# Reading Edits to a Nanobody Against a Zinc-Finger-Containing Domain Protein

Target, a zinc-finger-containing domain protein: MKLTQYQQSVYSGLQCPYCKSETKVVSEKYIYGRSYKDRSMICCVNFPTCRSYVGTHEEDGSSLGRLANKTLRQFKNRAHEHFDKIWMEDYHTRSETYELLSEYLEIPVDYTHIGFFNEETCKKVIDWSIKTYKDLKN

Starting nanobody, numbered sequentially rather than by an antibody scheme: QVQLVESGGGLVQAEGSLRLSCLVSGDTPSFNVWGWYRQAPGKQREFVARIWNNGVTFYADSVRGRFTISKDNSKKTLYLQMGSLQPEDTAVYYCRLEFISSYWGQGTQVTVSS

Folding the sequences together gives this model.
């Protein structure tokens, strides 16, 4: 499966999925009003009217994924909560857990990253993770 | 669909300068980030510099202050101006269109003699 140019730009933090506009690199202070880490953030050029943003990797400044508004950030946090337990409690390795999720979502492993997912996909991750964890626990 | 061709490498004395170019052809996305990477013999490819479509830049600590990434949209060309070169900068340099499925050039050799 090949991503469209739109999908690639959104997954890379280059295009806002809400406004379809370009993005800009800013400080944490610009987003939060103060700095917790000395790192860059990526936000919609329409910030703060559009309050979508994402963090960056410390090593190379690249995006951690798609820009997220408050609702999506809550879904991503919940998705991580339920998904990460599977490999953190050693039911599977982290790699195996992502491979299983990739198969379930029918998304190539290279693109199976919670940071890339929209709300709909995050909901699928949450539901799958809860069921999978429950099944593995029994 | 997108092709990247690096040029401008060569042999240079320590403390010297080079300017690398990366000619971009094909249909580039409206929103993009371009980067330079390098790979020394026997080492993994490492990040050098990044430039966002809006002109913001980011550099690896090892090159900050010595290298400058820039872009000329009219020429569809990405540049890396390398100054104060040291033997440790010897590597094959690659340009990259920074998507999830990255496009890479073929590379250009830079050799810095002591």

All structures and binding changes here are computed predictions, not laboratory measurements.

## Variant 1

The binder's Val56, in CDR2, rests against target Val25. Is Val56Asp predicted to outperform the starting design?

Prediction: Yes, and it becomes the current lead. Asp56 hydrogen-bonds to the backbone of Val25, which may steady the loop without adding bulk.

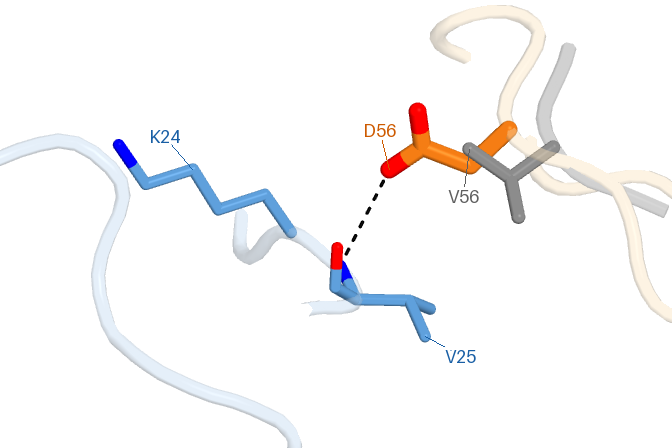
Val56Asp beside target Lys24 and Val25, with the old side chain gray, the new orange and target residues blue. Here and below, any dashes link polar atoms that lie close in one sampled model; the text counts only contacts that most of the models share.

## Variant 2

In CDR2, Arg50 forms a salt bridge and backbone hydrogen bond with target Asp60 and touches Ser62, while the binder's Phe58 covers target Asp60 and Gly61. Should Arg50Asn with Phe58Leu be expected to bind worse than the current lead?

Prediction: Yes, worse. Asn50 keeps the hydrogen bond, but Leu58 hardly reaches the target. Binder Tyr37 and Arg96 now engage Asp60, apparently without making up for the lost packing.

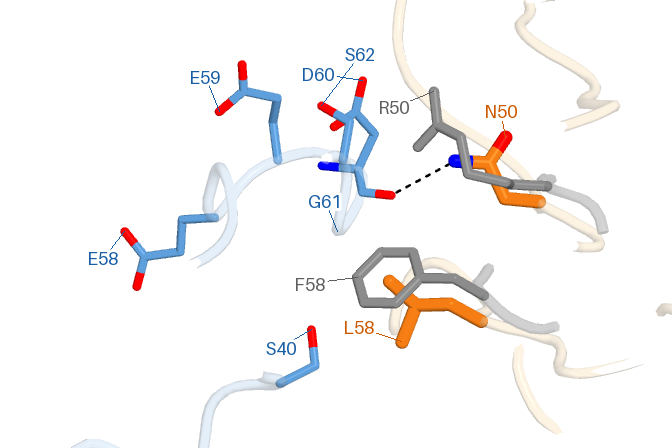
Arg50Asn and Phe58Leu near target Asp60, Gly61 and Ser62.

## Variant 3

Phe31 in CDR1 contacts target Ser9, Leu14, Gln15 and Glu22; Trp52 in CDR2 meets target Val25; Ile100 in CDR3 lies against target Leu3, Tyr11, Tyr111 and Phe116. What would you expect Phe31Leu, Trp52Tyr and Ile100Leu to do to binding?

Prediction: Probably weaken it. Tyr52 adds a hydrogen bond to the target's Gly61 backbone, but Leu31 loses Ser9 and Leu100 loses Leu3. Looser packing may be responsible, though no edit is isolated here.

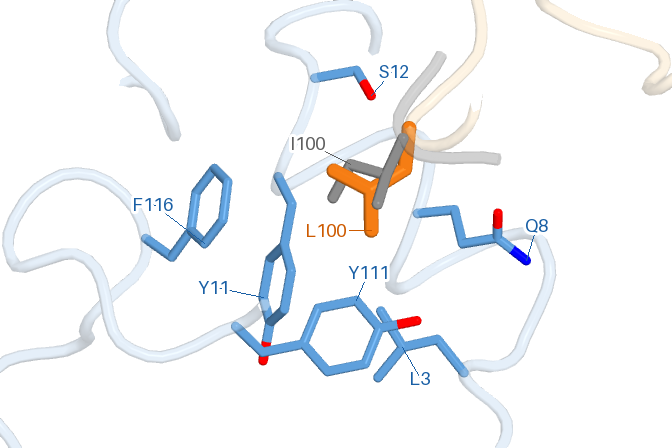
Ile100Leu among target Leu3, Tyr11, Tyr111 and Phe116.

## Variant 4

The binder's Phe31 covers the target's Leu14 patch, Asp56 holds target Val25, and Ser101 in CDR3 grazes target Gln8 and Tyr111. Can we make Phe31Asn, Asp56Val and Ser101Asn without expecting to lose binding?

Prediction: No, binding likely drops sharply. Asn31 hydrogen-bonds to the Leu14 backbone and Asn101 to Tyr111. However, position 31 loses most of its packing and Val56 gives up the hydrogen bond, losses that may outweigh those gains.

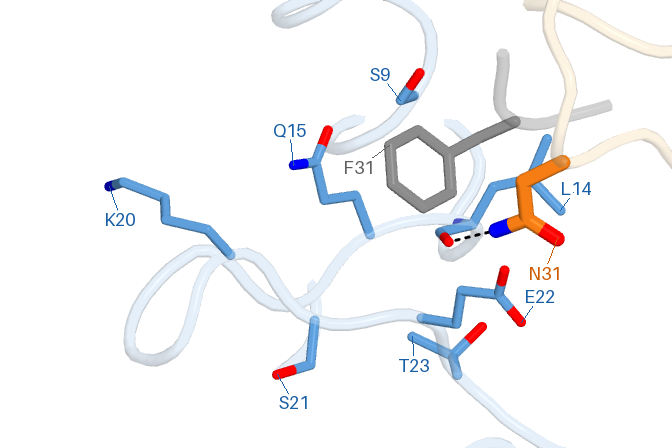
Phe31Asn beside target Ser9, Leu14, Gln15 and Glu22.

## Variant 5

Glu98 in CDR3 only brushes target Leu14. Is Glu98Tyr worth pursuing alongside the same Phe31Asn and Asp56Val edits?

Prediction: No, modelled binding is far worse. The binder cannot be placed reliably, so its contacts are unknown. The edits shared with variant 4 are suspects, without proof against either.

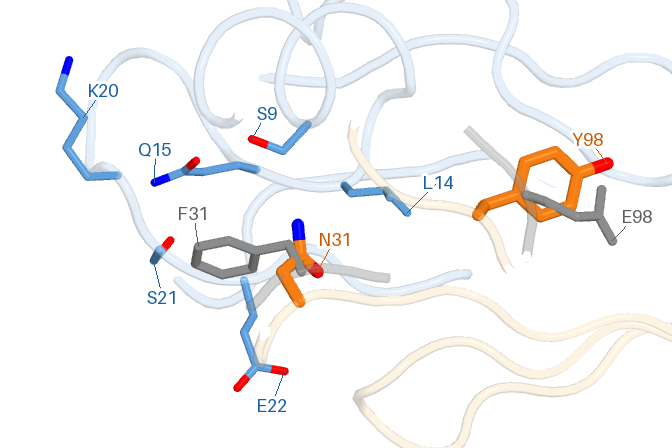
Phe31Asn and Glu98Tyr overlaid on the earlier pose, near target Leu14, Gln15 and Glu22.

## Variant 6

Pro29 in CDR1 lightly touches target Gln5, and Asn54 in CDR2 skims target Glu22, Thr23 and Lys24. Are Pro29Asn and Asn54Arg likely to harm predicted binding?

Prediction: Yes, severely. No dependable pose emerges to explain why. Losing proline's rigidity or crowding the site with arginine are both possibilities.

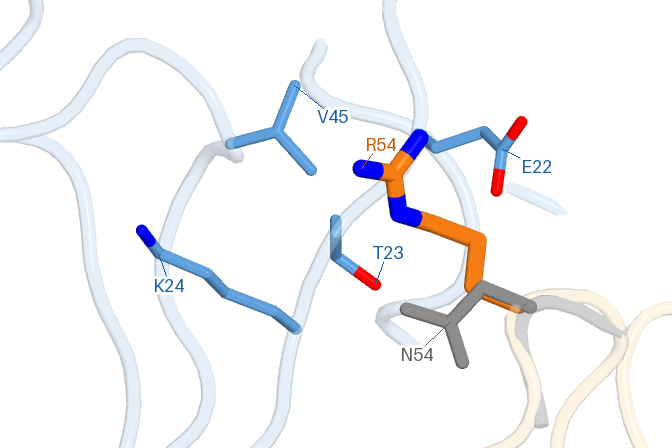
Asn54Arg overlaid on the earlier pose, near target Glu22, Thr23 and Lys24.

## Variant 7

Asn32 in CDR1 grazes target Leu14, while binder Asp56 and Phe58 engage target Val25 and Asp60–Gly61, respectively. Are Asn32Asp, Asp56Glu and Phe58Leu together predicted to outperform the current lead?

Prediction: No, they fall far short, and the pose is uncertain. Added negative charge and a lost aromatic ring might suit this partly acidic site poorly.

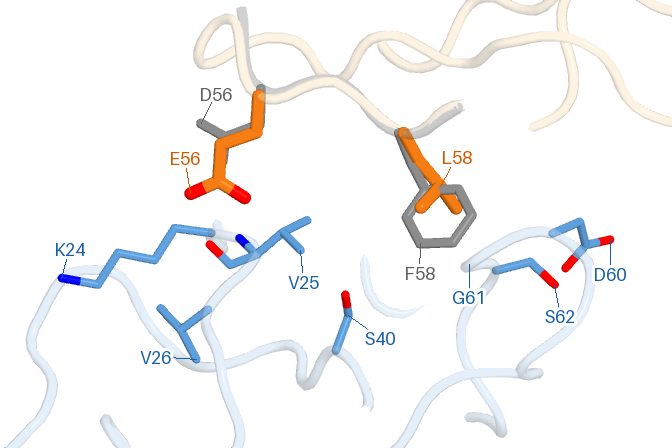
Asp56Glu and Phe58Leu overlaid on the earlier pose, near target Val25, Asp60 and Gly61.

## Variant 8

Binder Asn32 and Glu98 both sit at the fringe of target Leu14. Should we expect Asn32Asp with Glu98Gln to bind worse?

Prediction: Yes, worse than the current lead. Both residues still only graze Leu14, with Gln98 also brushing target Ser62. These contacts do not explain the decline.

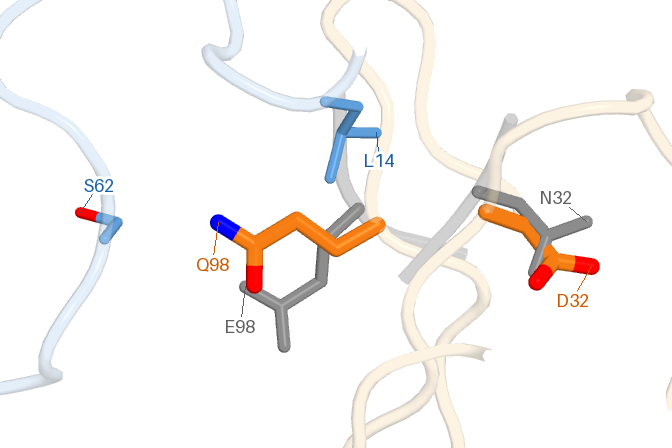
Asn32Asp and Glu98Gln near target Leu14 and Ser62.

## Variant 9

The binder's small Ser101 scarcely reaches target Gln8 and Tyr111. What, if anything, would you expect Ser101Tyr to do to binding?

Prediction: Probably nothing, so the current lead stays. Tyr101 lies against target Leu3, Gln8 and Tyr111, with hydrogen bonds to Gln8 and the Leu3 backbone. Extra contacts evidently need not bring a predicted gain.

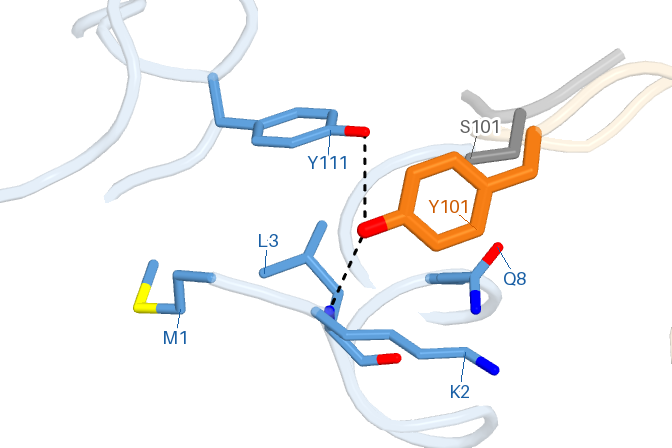
Ser101Tyr beside target Leu3, Gln8 and Tyr111.

## Variant 10

Binder Phe31 spreads across target Ser9, Leu14, Gln15 and Glu22, whereas binder Glu98 hardly meets Leu14. Is Phe31Leu with Glu98Gly worth pursuing?

Prediction: Yes, modelled binding improves, and both edits join Asp56 in the current lead. Leu31 keeps all those partners except Ser9, and Gly98 makes no lasting contact. Binder Phe99 trades target Gln8 for Ser12 and Ser62, so CDR3 may be settling differently, though neither edit can claim the credit alone.

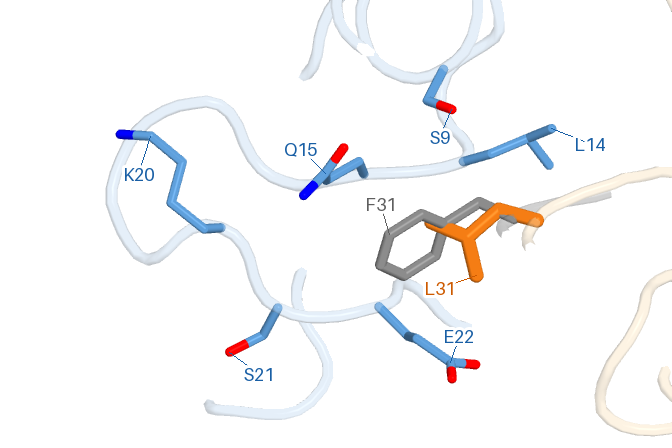
Phe31Leu beside target Ser9, Leu14, Gln15 and Glu22.

## Variant 11

The binder's Trp52 now spans target Val25 and Gly61. Is Trp52Tyr likely to harm predicted binding?

Prediction: Yes, greatly. Tyr52 keeps Val25 and reaches target Leu14 but loses Gly61, and binder Ser101 loses a hydrogen bond to target Gln8. Tryptophan's broader ring system probably fills this space better.

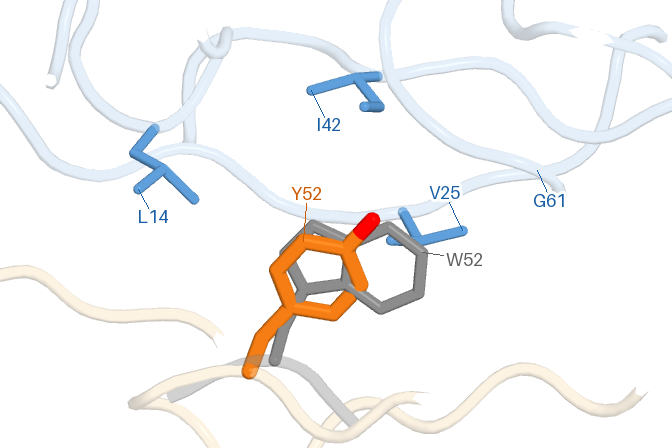
Trp52Tyr among target Leu14, Val25, Ile42 and Gly61.

## Variant 12

Binder Asp56 both touches target Val25 and hydrogen-bonds to its backbone. Can we make Asp56Trp and expect binding to hold?

Prediction: No, it likely falls steeply. The complex has no trustworthy pose, but tryptophan may simply be too bulky beside this target strand.

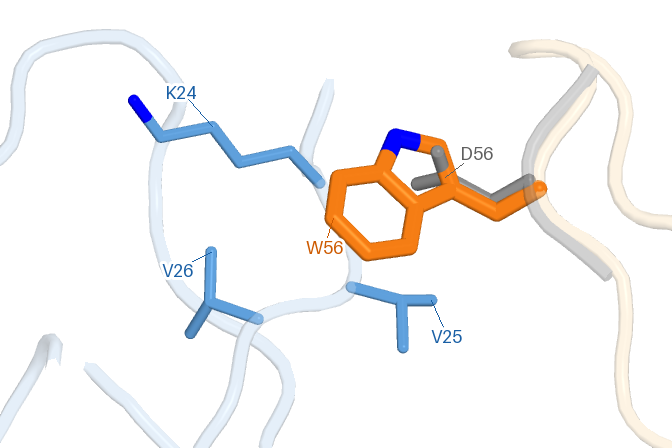
Asp56Trp overlaid on the earlier pose, near target Lys24, Val25 and Val26.

## Variant 13

Asn53 in CDR2 brushes target Glu22, and binder Ile100 nestles against target Tyr11 and Phe116. Is Asn53Ser with Ile100Glu predicted to beat the current lead?

Prediction: No, it does far worse, with no reliable placement. A charge facing those aromatic rings is a plausible cause, although the edits are not separated.

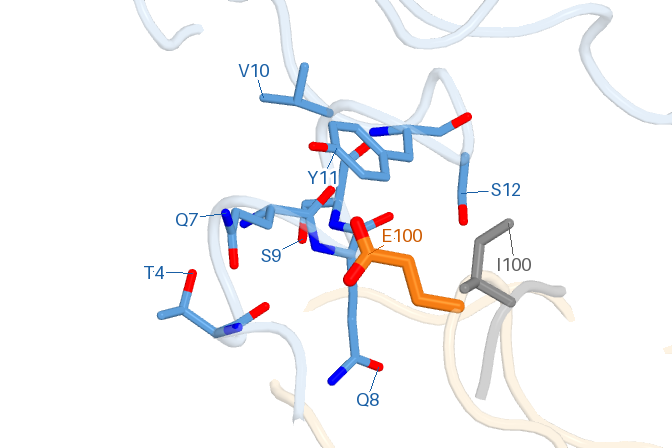
Ile100Glu overlaid on the earlier pose, near target Gln8, Tyr11 and Ser12.

## Variant 14

Binder Asp56 bonds to the target's Val25 backbone. In CDR3, Phe99 rests on target Ser12 and Ser62, and Ser101 hydrogen-bonds to target Gln8. Should we expect Asp56Pro, Phe99Asp and Ser101Asn to weaken binding?

Prediction: No, it should improve, and all three enter the current lead. Pro56 sits against Val25, Asp99 only skims the serines, and Asn101 hydrogen-bonds to target Tyr111. Binder Asn54 gains a hydrogen bond to the target's Thr23 backbone, and binder Arg50 adds packing with target Gly61 and Ser62. A better-seated CDR2 may offset the lost Val25 bond, but each edit's share is unknown.

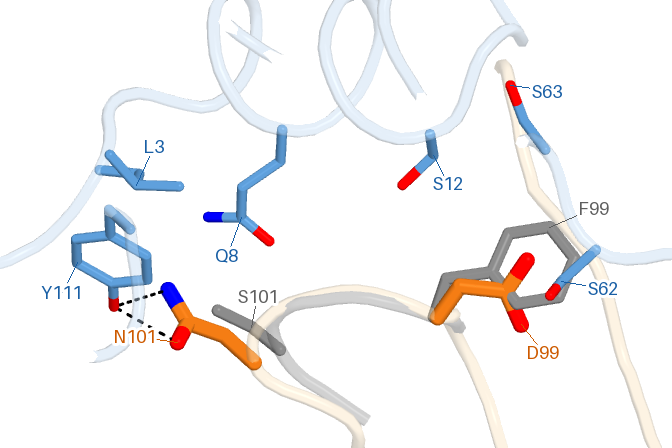
Phe99Asp and Ser101Asn near target Gln8, Ser12, Ser62 and Tyr111.

## Variant 15

Binder Leu31 contacts target Leu14, Gln15 and Glu22, while binder Asp99 grazes target Ser12 and Ser62. What would you expect from Leu31Thr with Asp99Trp?

Prediction: Probably much weaker binding. The pose is too uncertain to read; reduced hydrophobic cover at 31 or excess bulk at 99 could contribute.

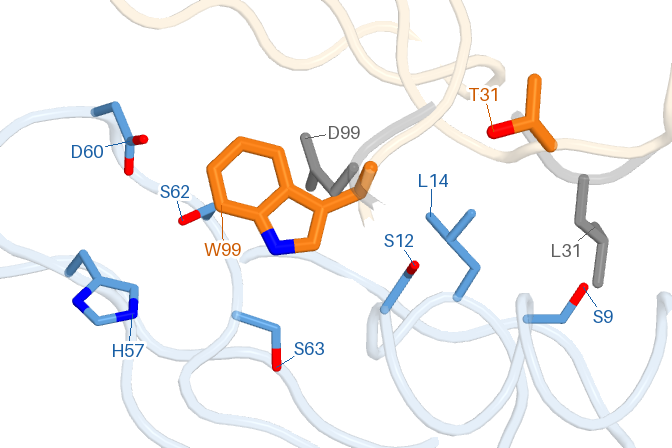
Leu31Thr and Asp99Trp overlaid on the earlier pose, near target Ser12, Leu14 and Ser62.

## Variant 16

Binder Asn32 makes only glancing contact with target Leu14. Is Asn32Met likely to harm predicted binding?

Prediction: Yes, badly. Met32 presses against target Gly13, Leu14 and Ile42, while binder Leu31 loses target Gln15. The longer side chain may shift CDR1, but the contacts hardly explain so large a drop.

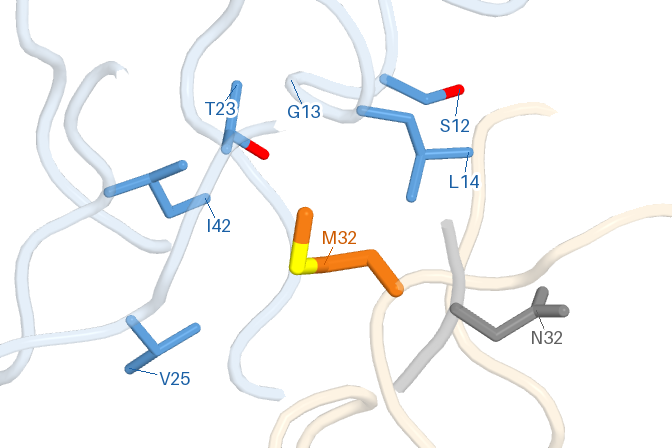
Asn32Met near target Gly13, Leu14 and Ile42, with the old binder overlaid on the new pose.

## What the target wants

The best design is variant 14, predicted to bind far better than the start and carrying Phe31Leu, Val56Pro, Glu98Gly, Phe99Asp and Ser101Asn: QVQLVESGGGLVQAEGSLRLSCLVSGDTPSLNVWGWYRQAPGKQREFVARIWNNGPTFYADSVRGRFTISKDNSKKTLYLQMGSLQPEDTAVYYCRLGDINSYWGQGTQVTVSS

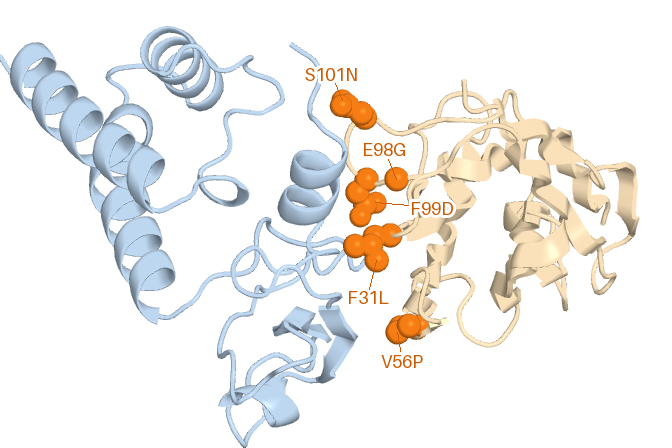
The final complex, with the target pale blue, the binder pale orange and side chains changed from the start as orange spheres.

The predictions favor hydrophobic binder residues at three target patches: Leu31 and Val33 over Leu14, Trp52 between Val25 and Gly61, and Ile100 against Tyr11 and Phe116. At the target's Asp60 loop, they favor keeping the binder's hydrogen-bonding Arg50 and aromatic Phe47 and Phe58.

Binder position 56 appears to suit a compact residue, aspartate or proline. Binder Asn54 and Asn101 supply hydrogen bonds to target Thr23 and Tyr111, while Gly98 and Asp99 in CDR3 make little contact. All five final edits are supported only in combination.

The predictions disfavor tyrosine at 52, tryptophan at 56 and methionine at 32, each tested alone. Combined edits also argue, less directly, against small polar residues at 31, aspartate at 32, leucine at 58 and glutamate at 100.